# Side-chain edits to a minibinder against a RelE/ParE family toxin

The target, a type II toxin-antitoxin system RelE/ParE family toxin from Pseudomonadota, presents a surface on which aromatic and aliphatic side chains lie among charges of both signs. A binder has to cover the nonpolar groups without leaving the neighbouring charges buried and unpaired.

Target sequence: MNEIVWHNRARKQMKKIPNQYREAIFNDIDRLATFPQCVSLDLKELKNHRYDYRLRVGRYRIMFDFDDGIKIIEIQEVKKRDERTY

Starting design, a 92-residue minibinder: MAELSKEEIARELRRIFRRSAEEHPDNPAYRRLAGVSVEELERFLEGGLRAALERAIEDGDPDAARHVIFRLMGFSPGEAFRLAYLPDIEED

Structure prediction before any mutation:
Amino acid sequence: MNEIVWHNRARKQMKKIPNQYREAIFNDIDRLATFPQCVSLDLKELKNHRYDYRLRVGRYRIMFDFDDGIKIIEIQEVKKRDERTY
Amino acid sequence: MAELSKEEIARELRRIFRRSAEEHPDNPAYRRLAGVSVEELERFLEGGLRAALERAIEDGDPDAARHVIFRLMGFSPGEAFRLAYLPDIEED
């Protein structure tokens, strides 16, 4: 079972997001506990990228790293979705 | 990798909780932390929760430590985020 940790950058980014969109992000983040066996999440593994994965929640992308050795998912960034900015 | 002992974790949590209450005396969430048995919480520190707590302590990041404790108390990741990081209990 994975625990979610938040990089300082992601914390600050979340504080700037309107509450209704923050709540949608939290609802999907709650489901990451079973990563990588999550269902019904818009996940993509990123290749040749500084972050391991991207979760899409509406107009937002959540970039995170997964450390299977210590069972931590670290949320690195939360940004508005761009068409192709991996 | 050095693992924190039970006594080290308990000492750091008591320090964090006391400092939180002193710096934010009117914050209801921080008052709830003061009522938490640190010794009982340690029974539930496993896997990612323990790793996250140890990391927060080593980094000197009390907001992250409080986030883990709220998770242990049964709050969802989003609720714990609101309690630990959002503005009505903001640290400078």

All structures and binding outcomes here are computed rather than measured.

At the start, binder helix 4 lies against target strand residues E3, I72 and E74 and loop residue I70. Helix 5 also reaches E3, and the preceding loop meets target R11. Helix 6 covers target W6 and helical residues including M14 and F26. Each trial modifies the best design so far, and its edits are carried forward only if predicted binding improves. Edited residues always belong to the binder.

## Trial 1: D61W and S76R

The binder bearing D61W and S76R is predicted to engage the target far less tightly than the starting design. Of these loop residues, D61 forms a salt bridge with target R11, while S76 has no stable contact. The variant cannot be placed reliably on the target. Loss of the charge pair is a plausible cause, but the edits are not separated.

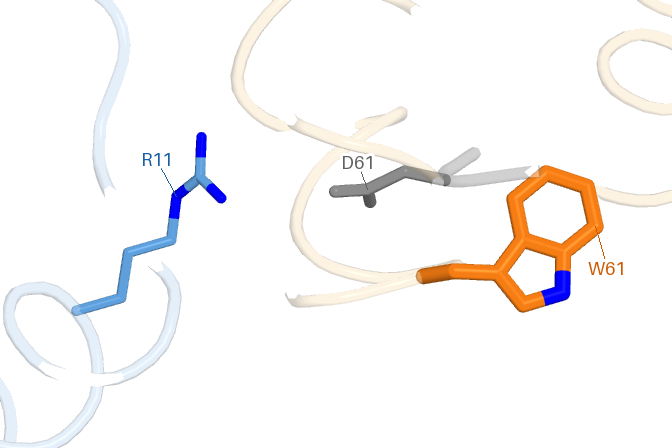
D61W beside target R11, with the old side chain in gray, the new one in orange and target residues in blue. Here and below, any dashes link polar atoms that lie close in one sampled model; the description keeps to bonds found in a majority of the models.

## Trial 2: L49S

The modelled grip of the L49S variant tightens. In helix 4, leucine rests against target E3, whereas serine donates a hydrogen bond to it. Binder V68 also comes to lie against E3. A hydroxyl probably suits this carboxylate better than a hydrocarbon does. L49S is carried forward.

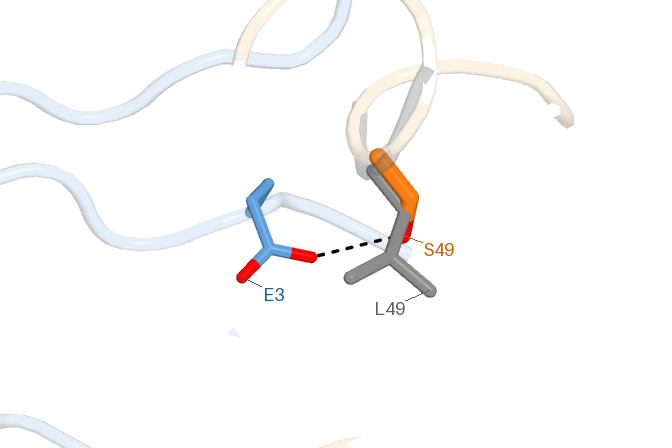
L49S beside target E3.

## Trial 3: R55F

In the computed complex, the R55F variant binds less favorably than the best design so far. Helix 4 exchanges its salt bridge to target E74 for ring packing against target I70 and I72, and binder A52 loses contact with target E3. The added nonpolar contact apparently does not repay these losses.

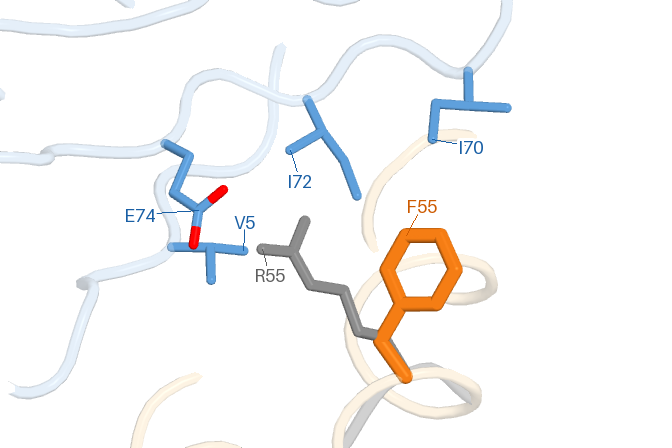
R55F with target V5, I70, I72 and E74.

## Trial 4: A64E, F81L and Y85D

Together, A64E, F81L and Y85D confer greatly diminished predicted binding. Beforehand, A64 in helix 5 only grazes target R11, while F81 and Y85 in helix 6 cover target W6 and R11, with F81 also reaching M14 and F26. No dependable bound arrangement emerges afterwards. Removing both rings likely undermines this nonpolar patch, although the new negative charges may contribute.

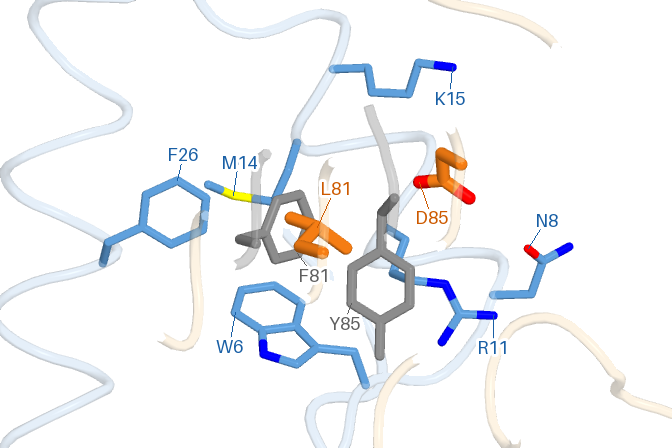
F81L and Y85D with target W6, N8, R11, M14, K15 and F26.

## Trial 5: D61N and Y85I

D61N and Y85I leave the computed hold on the target much looser. Asparagine removes the loop charge that pairs with target R11, and isoleucine replaces the flat ring lying on target W6 and R11. The new contacts are too uncertain to describe. Both edits alter partners of R11, which may explain the size of the loss.

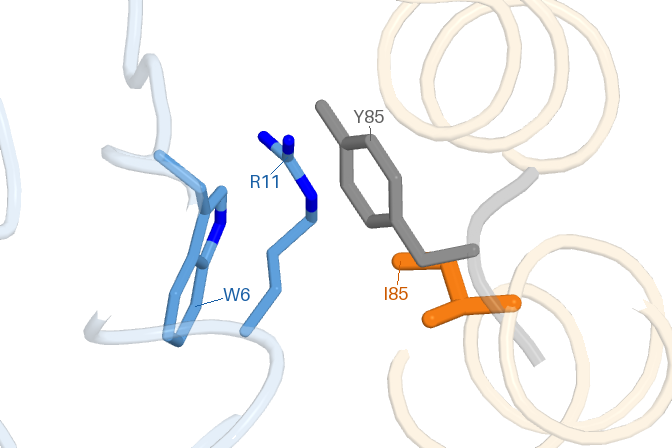
Y85I with target W6 and R11.

## Trial 6: Y85F and L86M

Modelled with the target, the variant carrying Y85F and L86M is seemingly a stronger binder. F85 preserves the ring contacts with target W6 and R11. It also regains a backbone hydrogen bond to target K15, present at the start but absent after L49S. In the following loop, methionine lies along K15 as leucine did. Dropping the hydroxyl may help the ring settle, or the flexible methionine may fit better. Both edits are carried forward.

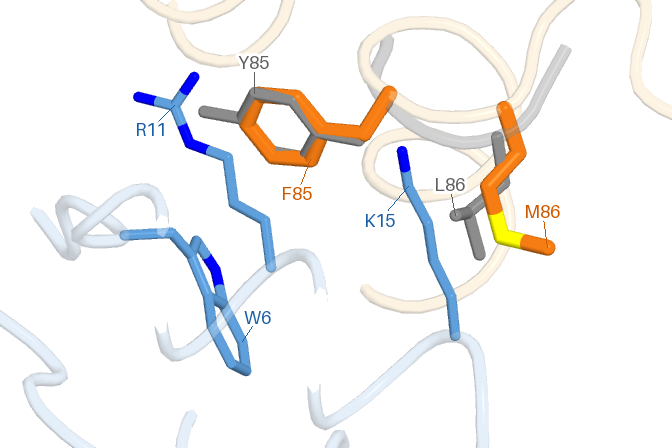
Y85F and L86M with target W6, R11 and K15.

## Trial 7: G47V, V68K and P77V

The binder bearing G47V, V68K and P77V is expected to engage the target less tightly than the best design so far. Loop position 47 loses its faint contact with target I70, while K68 in helix 5 keeps its packing against target E3 and adds a salt bridge. In helix 6, V77 retains proline's contact with target D30 but loses F26. Binder H67 gains target W6, and binder A51 loses target I72. The lost packing may outweigh the gains, though no single edit can be blamed.

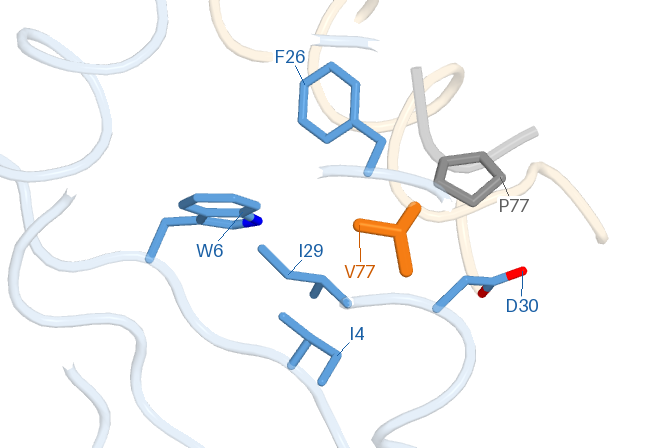
P77V with target I4, W6, F26, I29 and D30.

## Trial 8: G78S

The predicted grip of the G78S variant neither tightens nor loosens appreciably. Glycine in helix 6 only brushes target E23 and F26, whereas serine hydrogen bonds to E23 and rests against F26. The new bond may merely replace bonds to water, and G78 stays.

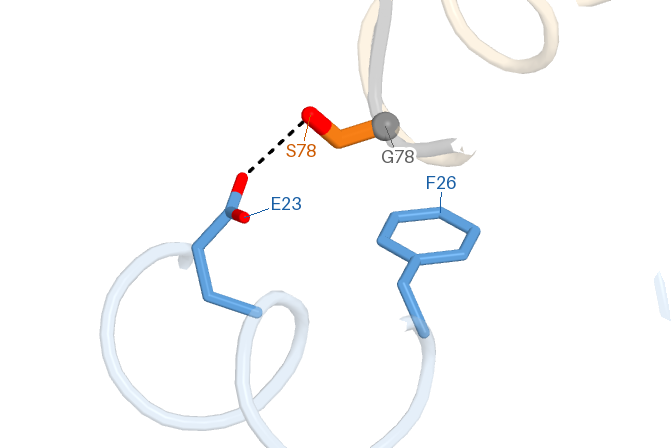
G78S with target E23 and F26.

## Trial 9: H67F and I69V

In the modelled complex, the variant with H67F and I69V binds about as favorably as the best design so far. In helix 5, histidine skims target I4 and W6, while phenylalanine settles against W6. Position 69 has no persistent target contact with either side chain. The added ring contact brings no evident benefit, and neither edit is kept.

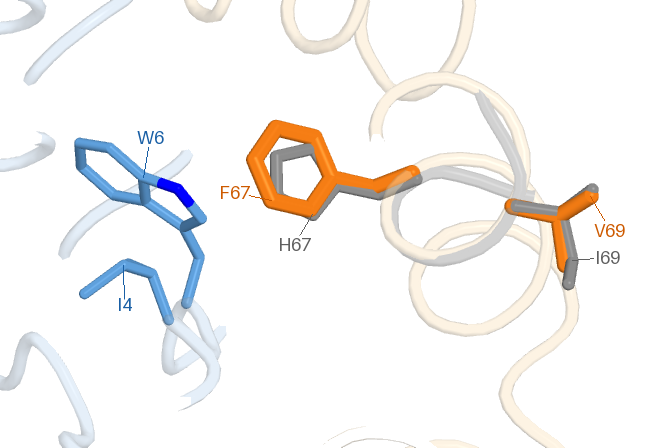
H67F and I69V with target I4 and W6.

## Trial 10: R71M and L83I

R71M with L83I confers diminished predicted binding. R71 in helix 5, initially paired with target E3, by now forms a salt bridge with target D30, which the uncharged methionine scarcely reaches. Position 83 in helix 6 has no stable target contact before or after. The lost salt bridge is the likelier cause, though an effect of isoleucine on the helix is not excluded.

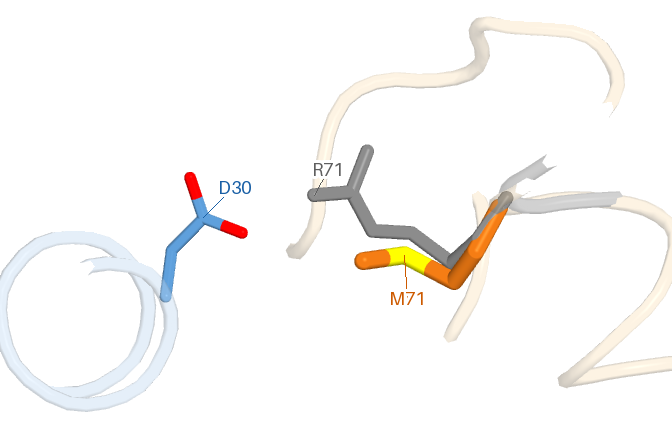
R71M beside target D30.

## Trial 11: F81I

F81I leaves the modelled hold on the target far looser. Isoleucine in helix 6 still meets target W6 and F26 but loses R11 and M14. Binder M86 gains contact with M14 without making up the deficit. This single edit suggests that the site needs the reach and flat face of phenylalanine, and that hydrophobicity alone is insufficient.

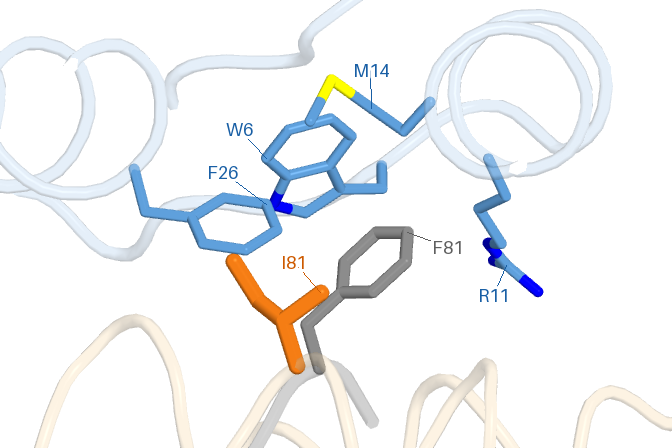
F81I with target W6, R11, M14 and F26.

## Trial 12: S49L, P77F and F81Y

The variant carrying S49L, P77F and F81Y appears a much weaker binder when modelled. L49 gives up the hydrogen bond to target E3 for simple packing. F77 extends beyond target F26 and D30 to I4, W6 and I29, while Y81 keeps W6, M14 and F26 but loses R11.

Elsewhere, binder R71 pairs with target E3 and binder M86 meets target R22, but binder A51 leaves target I72 and binder F85 loses its backbone bond to target K15. Enlarging two helix 6 residues may shift that helix, compounding the reversal of an earlier gain at position 49.

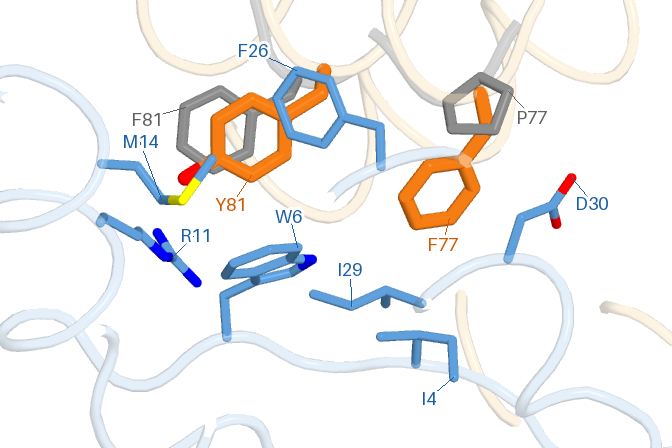
F81Y and P77F with target I4, W6, R11, M14, F26, I29 and D30.

## Trial 13: R14K, G48A and E58N

The binder bearing R14K, G48A and E58N is predicted to engage the target more tightly than the best design so far. G48 in helix 4 has only glancing contacts with target E3, I70, K71 and I72. Alanine fits against E3 and K71, although binder A51 loses I72. Positions 14 in helix 1 and 58 in helix 4 make no lasting target contact in either form. The added methyl may fill a small gap and steady the helix, but its effect is not isolated. All three edits are carried forward.

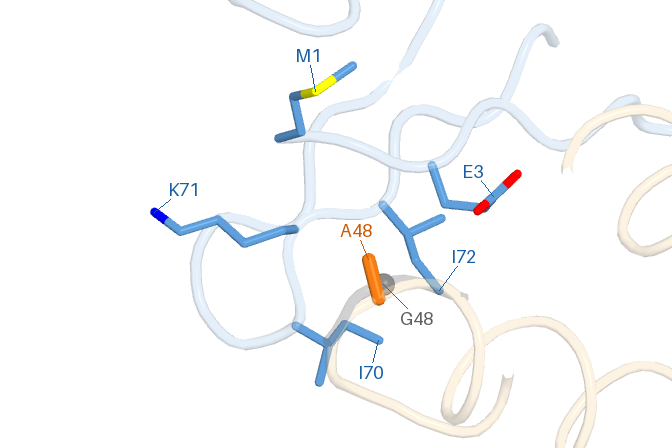
G48A with target M1, E3, I70, K71 and I72.

## Trial 14: V38R

The computed grip of the V38R variant is essentially unchanged. Neither side chain at this helix 3 position engages the target, which is consistent with the neutral result. V38 stays.

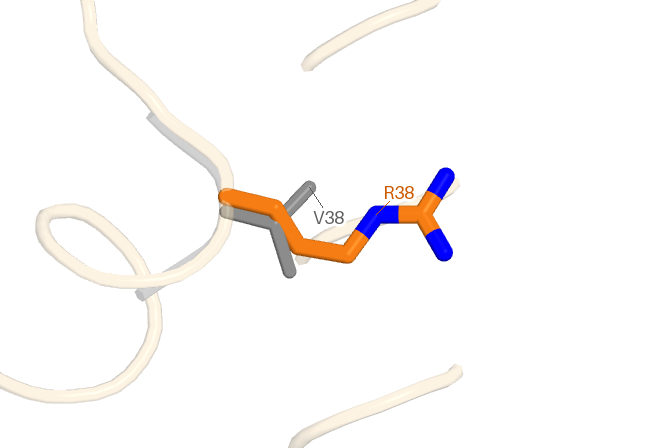
V38R, with no target residue close enough to be drawn.

## Trial 15: H67F

In the predicted complex, the H67F variant binds about as favorably as the best design so far. Light contact with target I4 and W6 again becomes packing against W6. Tested alone, the edit agrees with trial 9 and is not kept.

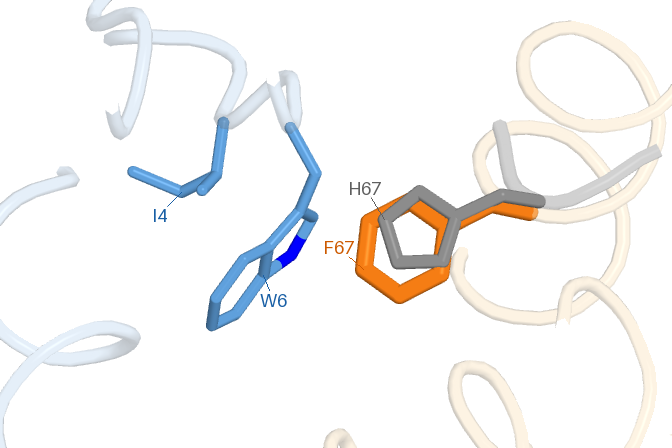
H67F with target I4 and W6.

## Trial 16: H67F, V68I and P77F

H67F, V68I and P77F together confer no clear change in predicted binding. F67 lies against target W6, and I68 maintains valine's contact with target E3. P77 now contacts only target D30, whereas F77 also reaches I4, W6, F26 and I29. The broader contact yields no net gain, and none of the edits is kept.

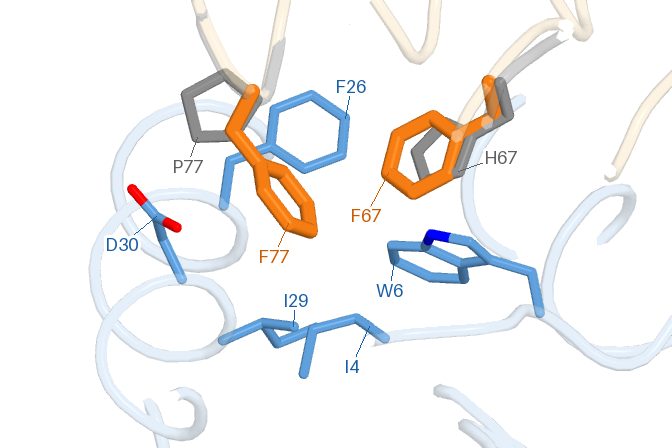
P77F and H67F with target I4, W6, F26, I29 and D30.

## Trial 17: P77F

P77F alone leaves the expected hold on the target looser. The ring again adds target I4, W6, F26 and I29 to the D30 contact, and binder R71 gains a salt bridge with target E3. However, binder F81 loses target R11. The bulky ring may displace F81, an effect that the accompanying edits in trial 16 perhaps offset.

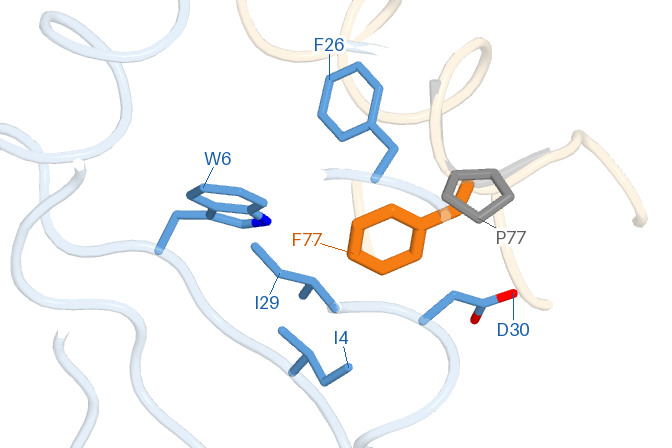
P77F with target I4, W6, F26, I29 and D30.

## Trial 18: R55K and F85H

Modelled with the target, the variant carrying R55K and F85H is seemingly a weaker binder. Lysine keeps the positive charge, but the salt bridge with target E74 fades to a marginal contact. H85 retains target R11 and the backbone bond to K15 but loses W6, and binder A51 leaves target I70. Arginine's reach and phenylalanine's larger nonpolar face may both matter.

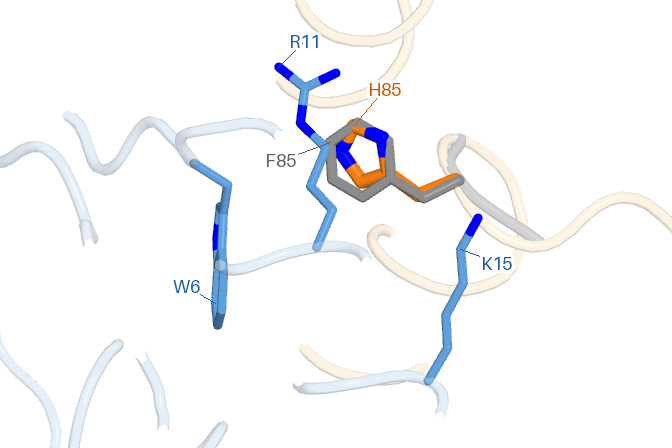
F85H with target W6, R11 and K15.

## Trial 19: A48S and D61H

The binder bearing A48S and D61H is computed to engage the target less tightly than the best design so far. S48 stays against target K71 but loses E3. H61 disengages from target R11, and binder D63 takes over the salt bridge. Either that substitute pairing is poorer or the lost helix 4 packing is costly, and both may apply.

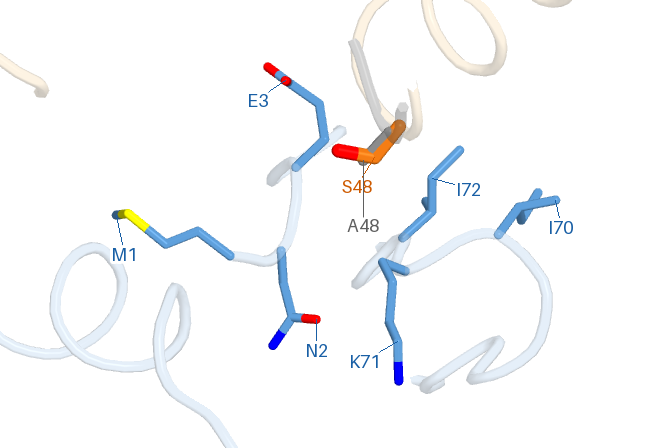
A48S with target M1, N2, E3, I70, K71 and I72.

## The final design

The best design overall comes from trial 13. It carries R14K, G48A, L49S, E58N, Y85F and L86M, has a confidently modelled interface, and is predicted to bind far better than the starting design.

Final sequence: MAELSKEEIARELKRIFRRSAEEHPDNPAYRRLAGVSVEELERFLEGASRAALERAINDGDPDAARHVIFRLMGFSPGEAFRLAFMPDIEED

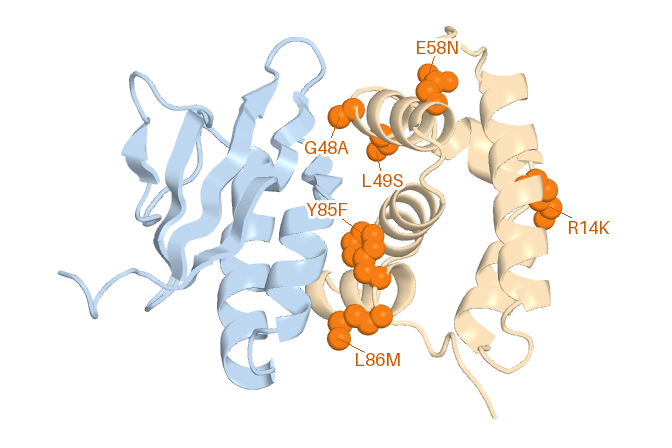
The whole final complex, with the target in pale blue, the binder in pale orange and side chains that differ from the start as orange spheres.

## What this target wants from a binder

The predictions favor an aromatic centre on binder helix 6, with F81 against target W6, R11, M14 and F26, and F85 against W6 and R11. Beside it, the F85 backbone and binder M86 engage target K15. The evidence is most direct at position 81, where isoleucine alone causes a large predicted loss.

Around this centre, the favored design pairs binder R55 with target E74, binder D61 with target R11, and binder R71 with target D30. Every variant that replaces one of these binder residues fares worse, although only R55 is tested alone. Near target E3, the predictions favor small helix 4 side chains: a hydrogen-bonding serine at 49 and, less certainly, alanine at 48.

The changes to avoid are shrinking the central rings, trading salt bridges for nonpolar contact, and replacing P77 with a bulkier residue, which is at best neutral in combination. Extra contacts at binder positions 67 and 78 bring no predicted gain, so matching the chemistry of each target group appears to count for more than enlarging the interface.